Changes to a nanobody against cystatin-B

The target is cystatin-B from Neopterygii.

Target sequence: MSLCGGTSDVKEANEKVQQICDNVKEHAEQKANKKFDVFQARSYKTQVVAGTNYFIKVHVGGDEHVHLRVHEQLPHAGGKLELSNIQTSKSHQDPVEYF

Starting nanobody, numbered sequentially along the chain: QVQLQESGGGLVQAGGSLRLSCAASGNTSLITYMGWYRQAPGKERELVASINDEGAAEYADSVKGRFTISRDNAKNTVYLQMNSLKPEDTAVYYCAAFAIRIGPLSSYGNGIDVYWGQGTQVTVSS

Co-folded model of the target and the binder:
Amino acid sequence: MSLCGGTSDVKEANEKVQQICDNVKEHAEQKANKKFDVFQARSYKTQVVAGTNYFIKVHVGGDEHVHLRVHEQLPHAGGKLELSNIQTSKSHQDPVEYF
Amino acid sequence: QVQLQESGGGLVQAGGSLRLSCAASGNTSLITYMGWYRQAPGKERELVASINDEGAAEYADSVKGRFTISRDNAKNTVYLQMNSLKPEDTAVYYCAAFAIRIGPLSSYGNGIDVYWGQGTQVTVSS
């Protein structure tokens, strides 16, 4: 089993991924200049970097989705979460990809 | 909400091996990284190795090639296999778990809680 850096397959969101989303929700709203009454993670991929990037598809109401890139620092660097990018105006059919 | 139980420390001669274990219990579903830190007398606690839930590992330069971290997600347990031990490796070894914090949101995500074990002594005699 390979444990080296790289990308994962798309996975269904779980409790941990939803909590990552909830932690960065206010920042996502600031970047999107919009309040999200619905903020439900659907799926995600990971990428091993210096830490971990999470690329998360989030349902925000109707067919509208946003994709988040959230970085978790390595433990050496403090282990904190940061929303590093957002893509808006996505649909349920847009696959989660790296960006 | 996470408790960590270390085991496997002890006294060993230089060149020998030890295997440390750390089992996590409580709200373990939110753990991302687990790892080992060590603190020698008179020194600051330093990261030895860490591993995330997908198996990506990092090591301090001083232990690379000698120590191996591994993780059993089903048991929420992390292991540190320590080979070719040196007197300089003598320290208290602490397990750490990094977990996504449940709670109020902030303007920018900062939501990781760190949990620590009680430590296990490793003594390497020459």
């Amino acid at each position: 089993m390979s444990l080296c850096g790289g990308t994962s397959d798309v996975k269904e969101a779980n409790e941990k991924v939803q909590q990552i989303c909830d932690n960065v929700k206010e920042h996502a709203e600031q970047k999107a200049n919009k309040k999200f009454d619905v903020f439900q993670a659907r799926s995600y991929k990971t990428q091993v970097v210096a830490g971990t990037n999470y690329f998360i598809k989030v349902h925000v109401g109707g067919d509208e989705h946003v994709h988040l890139r959230v970085h978790e620092q390595l433990p050496h660097a403090g282990g904190k979460l940061e929303l590093s990018n957002i893509q808006t105006s996505k649909s349920h059919q847009d696959p989660v990809e790296y960006f | 909400q996470v408790q960590l139980q270390e085991s496997g420390g002890g006294l060993v001669q230089a060149g020998g091996s030890l295997r440390l274990s750390c089992a996590a219990s409580g709200n373990t579903s939110l753990i991302t990284y687990m790892g080992w830190y060590r603190q020698a007398p008179g020194k600051e606690r330093e990261l030895v190795a860490s591993i995330n839930d997908e198996g990506a590992a990092e090591y301090a330069d001083s232990v690379k090639g000698r120590f191996t971290i591994s993780r059993d997600n089903a048991k929420n347990t992390v292991y540190l296999q320590m080979n070719s031990l040196k007197p300089e490796d003598t320290a208290v070894y602490y397990c750490a778990a990094f977990a996504i914090r449940i709670g109020p949101l902030s303007s920018y995500g900062n939501g990781i809680d760190v949990y620590w074990g009680q430590g296990t002594q490793v003594t390497v005699s020459s």

All structures and binding effects described here are computed predictions, not measurements.

1. The first mutant carries Ile100→Val in the nanobody's CDR3, where isoleucine rests against the target's Lys16, Gln19, Ile20 and Leu81. By the model, it is more likely to bind, and it becomes the working design. Valine gives up Leu81 but keeps the other contacts. A smaller branched side chain may fit this helix more comfortably.

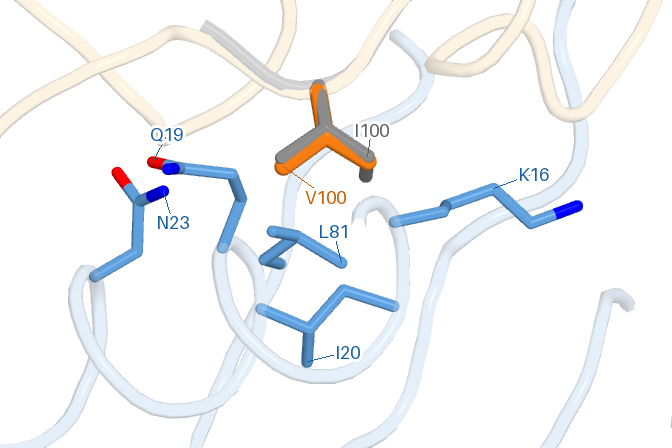
Ile100→Val near target Lys16, Gln19, Ile20 and Leu81, with the old side chain gray, the new one orange and target residues blue. Each close-up shows one of several predicted models, with close polar atoms joined by dashes; only those that persist from model to model count as bonds in the text.

2. Leu30→Val shortens a CDR1 side chain lying along the target's Glu15, Lys16 and Gln19. The predicted chance of binding is about the same, so leucine stays. Valine reaches only Glu15, and binder Val100 loses target Lys16, suggesting that some of this packing is dispensable.

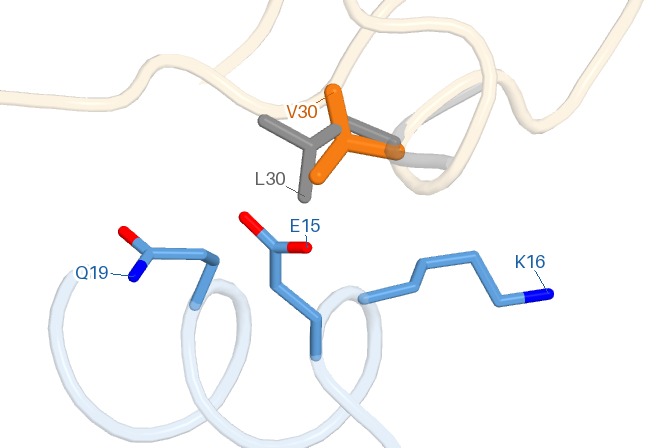
Leu30→Val beside target Glu15, Lys16 and Gln19.

3. Leu30→Arg/Ser50→Arg/Ile112→Glu places charges in all three CDRs. On the target, Leu30 touches the Glu15–Gln19 stretch, Ser50 meets Pro75, and Ile112 meets Gly79 and Leu81. The model finds this mutant far less likely to bind, and it is dropped. No reliable complex emerges. Burying charges at packing sites may be costly, though no single change can be blamed.

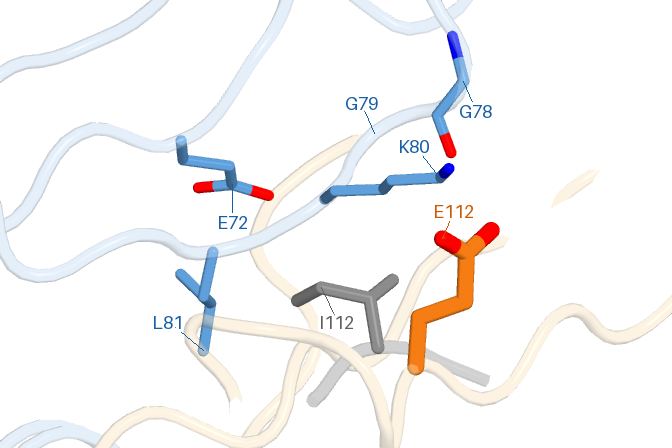
Ile112→Glu, overlaid on the earlier pose, near target Gly79, Lys80 and Leu81.

4. In Ser29→Tyr/Tyr33→Thr/Ile102→Leu, the original serine hydrogen-bonds to target Glu15 and the isoleucine touches target Gln19. Tyr33, in CDR1, hydrogen-bonds to the target's Thr52 and lies against its Glu72, Leu74 and Pro75. Binding is predicted to be less likely, and the changes are discarded. Tyr29 and Leu102 keep their predecessors' partners, but Thr33 retains only Pro75. Losing the ring and its hydrogen bond is a plausible cause, although this is not tested alone.

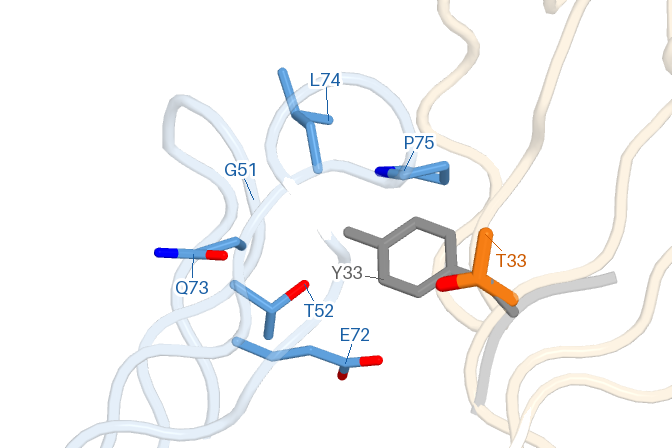
Tyr33→Thr near target Thr52, Glu72, Leu74 and Pro75.

5. Leu30→His/Tyr33→Lys/Gly55→Phe replaces the leucine on the target helix, the tyrosine spanning target Thr52 and Pro75, and a CDR2 glycine with no steady contact. This mutant is far less likely to bind, by the model, and is set aside. Its placement on the target is uncertain. Lysine may substitute poorly for the ring, but either accompanying change could also interfere.

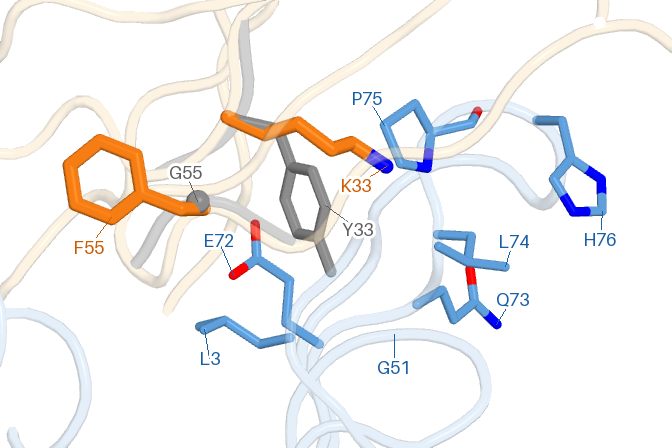
Tyr33→Lys/Gly55→Phe, overlaid on the earlier pose, near target Glu72, Leu74, Pro75 and His76.

6. Phe98→Met exchanges a CDR3 ring, seated against target Pro75 and Gly79, for a flexible chain. The model rates binding less likely, so phenylalanine remains. Methionine adds the target's Glu72, Gln73 and Leu74, and framework Tyr37 gains target Pro75 and His76. However, binder Ser29, Ser50 and Ala56 lose their contacts with target Glu15, Pro75 and Val48, respectively. A rigid ring may hold the wider interface in register.

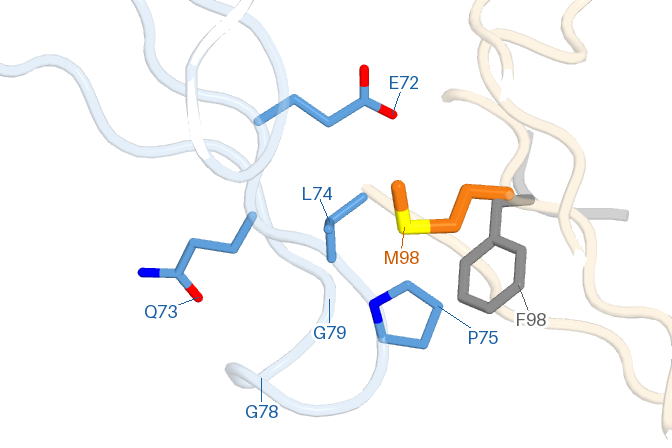
Phe98→Met among target Glu72, Gln73, Leu74, Pro75 and Gly79.

7. Gly111→Glu adds an acidic side chain where CDR3 only grazes target Asn23 and Leu81. The mutant is less likely to bind in the model and is not kept. Glutamate merely brushes Asn23. Binder Glu58 gains a hydrogen bond to target His76, but the binder's Tyr33, Leu47 and Asn110 lose their links to target Thr52, His76 and Lys80, respectively. Glycine may permit a loop shape that supports those contacts.

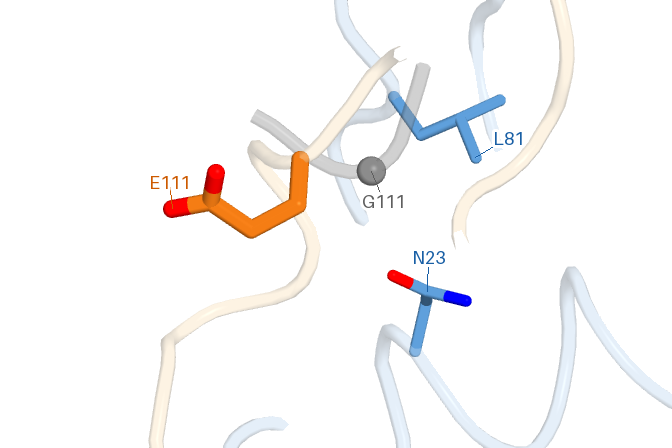
Gly111→Glu near target Asn23 and Leu81.

8. Ser29→His/Leu105→Pro/Asn110→Ser alters CDR1 and CDR3. Ser29 hydrogen-bonds to target Glu15, Leu105 touches target Asn23, and Asn110 lies against target Lys80 while its backbone hydrogen-bonds to that of Leu81. By the model, the combination is more likely to bind, and it becomes the working design. His29 keeps the hydrogen bond and adds packing on Glu15, Pro105 only skims target Asp22 and Asn23, and Ser110 preserves both interactions. Added packing or a stiffer loop could help, but the contributions cannot be separated.

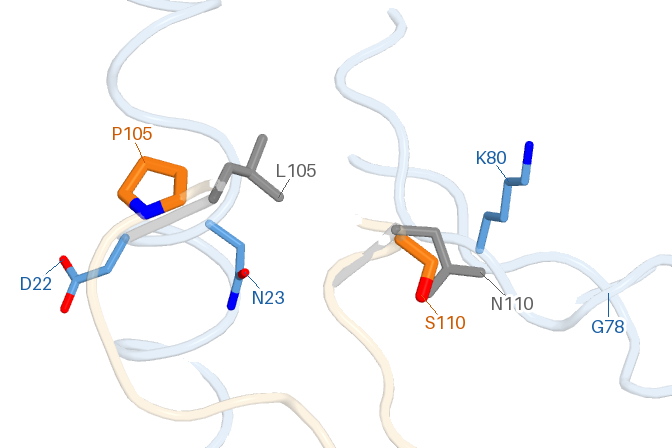
Asn110→Ser/Leu105→Pro near target Asp22, Asn23 and Lys80.

9. Glu58→Tyr/Phe98→Trp/Tyr108→Ser changes a CDR2 contact with target Leu74, the ring against target Pro75 and Gly79, and a CDR3 residue with no lasting partner. The modelled likelihood of binding hardly moves, and the working design stands. Tyr58 meets target His76 instead, Trp98 keeps only Pro75, and Ser108 remains free. Binder Tyr33 loses Leu74. This region appears to tolerate some rearrangement.

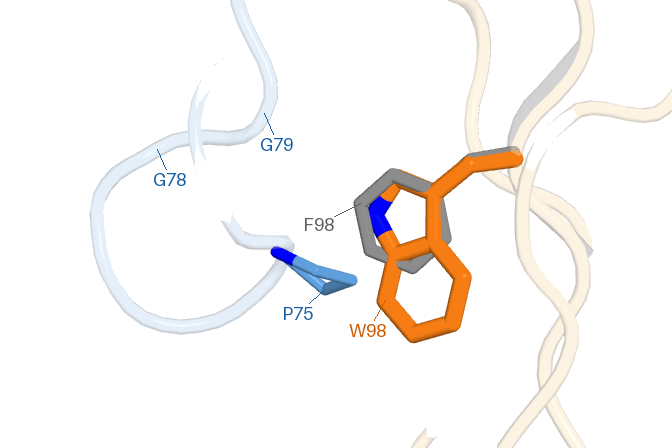
Phe98→Trp near target Pro75, Gly78 and Gly79.

10. Leu30→Asp/Thr32→His/Ile102→Asn affects a leucine now touching target Glu15 and Lys16, a CDR1 threonine hydrogen-bonded to target Glu72, and an isoleucine against target Gln19. The model makes binding far less likely, and the mutant is discarded. It yields no dependable binding arrangement. Aspartate might repel Glu15, or histidine might crowd Glu72, but both explanations are conjecture.

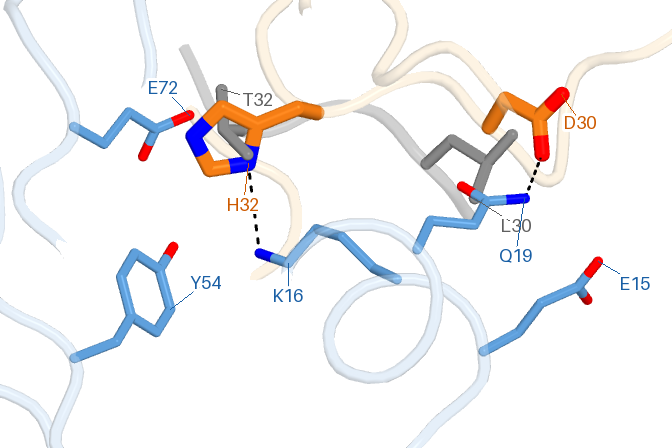
Thr32→His/Leu30→Asp near target Glu15, Lys16, Gln19 and Glu72.

11. Glu58→Tyr now comes alone, replacing the glutamate against target Leu74. This mutant is about as likely to bind, by the model, and glutamate is retained. Tyrosine touches both Leu74 and target His76, while binder Tyr33 loses Leu74. The gain and loss may cancel, and a negative charge seems unnecessary here.

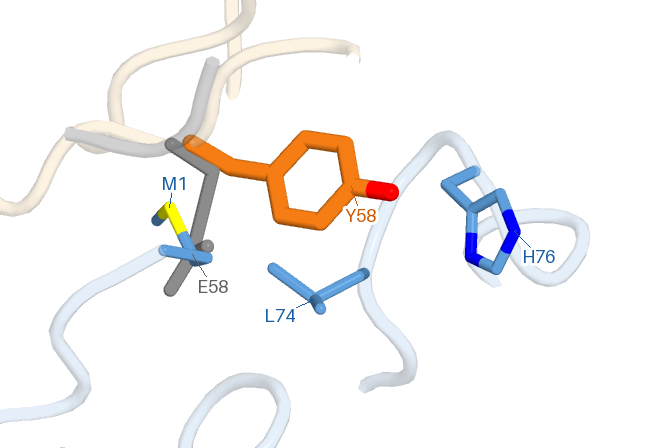
Glu58→Tyr beside target Leu74 and His76.

12. Phe98→Trp, also alone, enlarges the ring facing target Pro75 and Gly79. The predicted chance of binding is essentially unchanged, so phenylalanine stays. Tryptophan holds Pro75 but not Gly79. Taken with the methionine result, this suggests that an aromatic ring against the proline matters more than the number of residues touched.

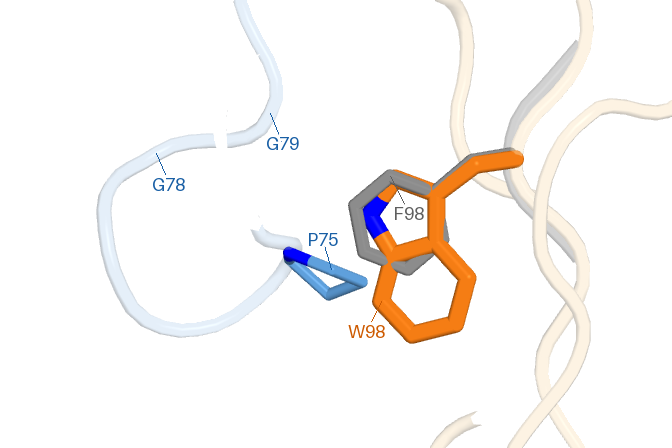
Phe98→Trp alone, beside target Pro75 and Gly79.

13. Leu30→Ile/Glu58→Asp/Arg101→Lys makes conservative substitutions. Leu30 touches target Glu15 and Lys16, Glu58 touches target Leu74, and Arg101 in CDR3 hydrogen-bonds through its backbone to target Asn23. Binding is neither more nor less likely in the model, and nothing is carried forward. Ile30 only grazes Lys16, which binder Val100 loses, while Asp58 keeps Leu74. The Lys101 backbone bonds to both Asn23 and target Gln19, and binder Tyr108 reaches target Asp22 and Asn23. These gains and losses may balance.

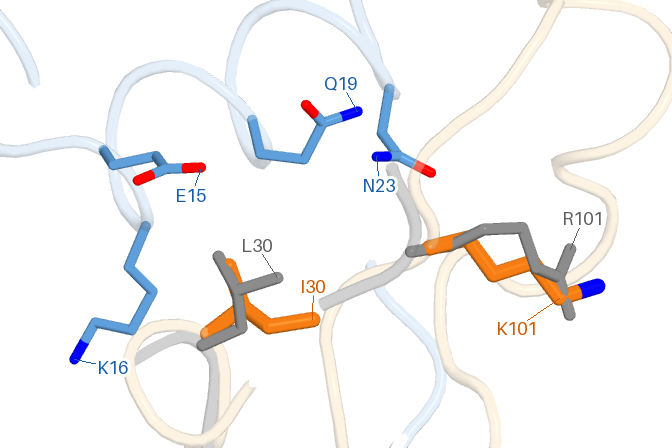
Arg101→Lys/Leu30→Ile near target Glu15, Lys16, Gln19 and Asn23.

14. Asp53→Glu/Glu54→Leu/Ile112→Tyr alters two CDR2 acids and an isoleucine against target Leu81. Asp53 forms a salt bridge with target Lys16, while Glu54 forms one with target Lys11 and hydrogen-bonds to target Thr46. The mutant is predicted to be far less likely to bind and is dropped. The model cannot place it with confidence. Leucine can make neither of Glu54's polar interactions, though the longer acid or bulky tyrosine may also contribute.

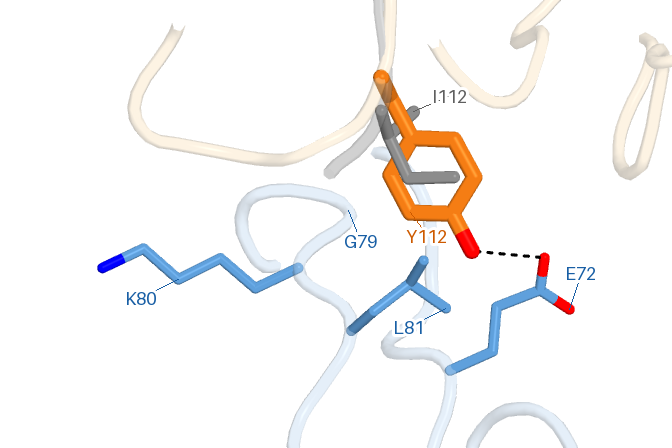
Ile112→Tyr near target Gly79, Lys80 and Leu81.

15. Asp53→Arg reverses the charge of the residue paired with target Lys16. By the model, binding becomes far less likely, and aspartate stays. Arginine puts a positive charge close to the lysine, while binder Glu54 loses its hydrogen bond to target Thr46 and binder Ala56 leaves target Val48. Repulsion in place of attraction probably displaces CDR2.

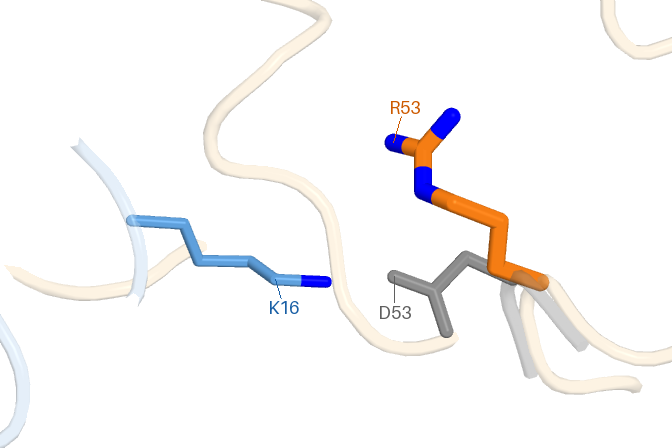
Asp53→Arg beside target Lys16.

16. Ser110→Asp adds a charge to the residue that touches target Lys80 and pairs backbones with target Leu81. The model gives about the same likelihood of binding, so serine remains. Aspartate keeps both interactions but forms no salt bridge with the lysine, and binder Tyr33 loses target Leu74. This position seems to act mainly through its backbone.

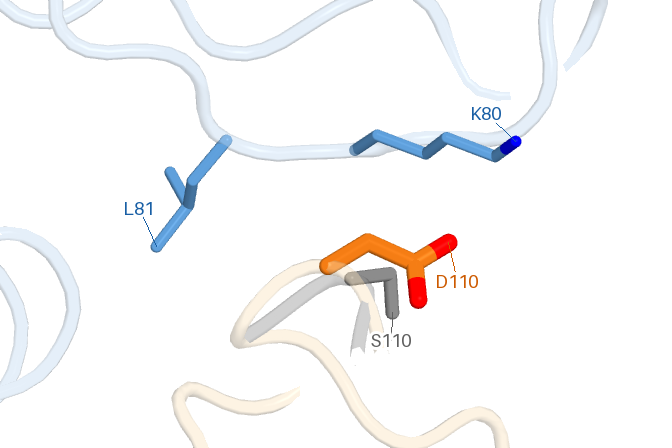
Ser110→Asp near target Lys80 and Leu81.

17. Leu30→Gly removes the side chain resting on target Glu15 and Lys16. This mutant is less likely to bind, by the model, and leucine is kept. Glycine only brushes the target's Lys16 and Gln19, and binder Val100 loses Lys16. The tolerated valine and isoleucine mutants shed contacts too, so contacts alone do not explain the difference. Glycine may leave a gap or make CDR1 too flexible.

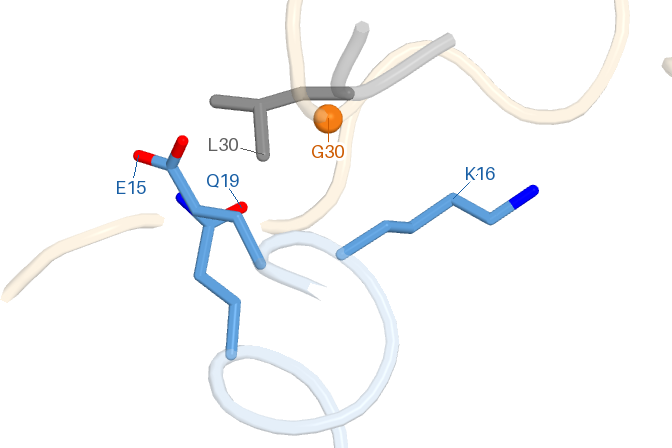
Leu30→Gly near target Glu15, Lys16 and Gln19.

The best design overall is mutant 8, which carries Ser29→His/Leu105→Pro/Asn110→Ser together with the earlier Ile100→Val. Its interface is predicted with confidence, and by the model it is far more likely to bind than the starting nanobody.

Final sequence: QVQLQESGGGLVQAGGSLRLSCAASGNTHLITYMGWYRQAPGKERELVASINDEGAAEYADSVKGRFTISRDNAKNTVYLQMNSLKPEDTAVYYCAAFAVRIGPPSSYGSGIDVYWGQGTQVTVSS

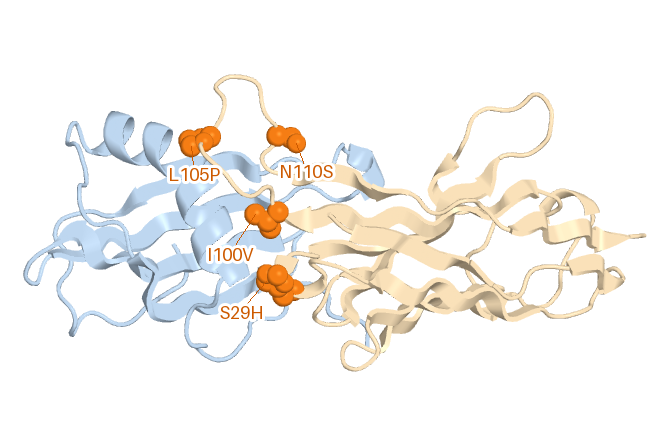
The final complex, with the target pale blue, the binder pale orange and side chains that differ from the start as orange spheres.

Along the target helix, the predictions favor valine over isoleucine at binder position 100, a branched hydrophobic residue at 30, and histidine at 29, the last supported only in combination. They favor acids at binder positions 53 and 54 facing target Lys16 and Lys11, with the clearest evidence for Asp53.

Around the target's Glu72–Pro75 stretch, the predictions favor an aromatic ring at binder position 98. They also support keeping the binder's Tyr33, Thr32 and Ile112, although these are changed only in groups. Binder position 110 pairs with the backbone of target Leu81 whether it holds asparagine, serine or aspartate, and position 58 tolerates either an acid or tyrosine.

The predictions argue against a positive charge facing target Lys16 and, in the binder, against glycine at 30, methionine at 98, glutamate at 111, and several new charges at packing sites at once. Extra local contacts are not favored when they come at the expense of the rest of the interface.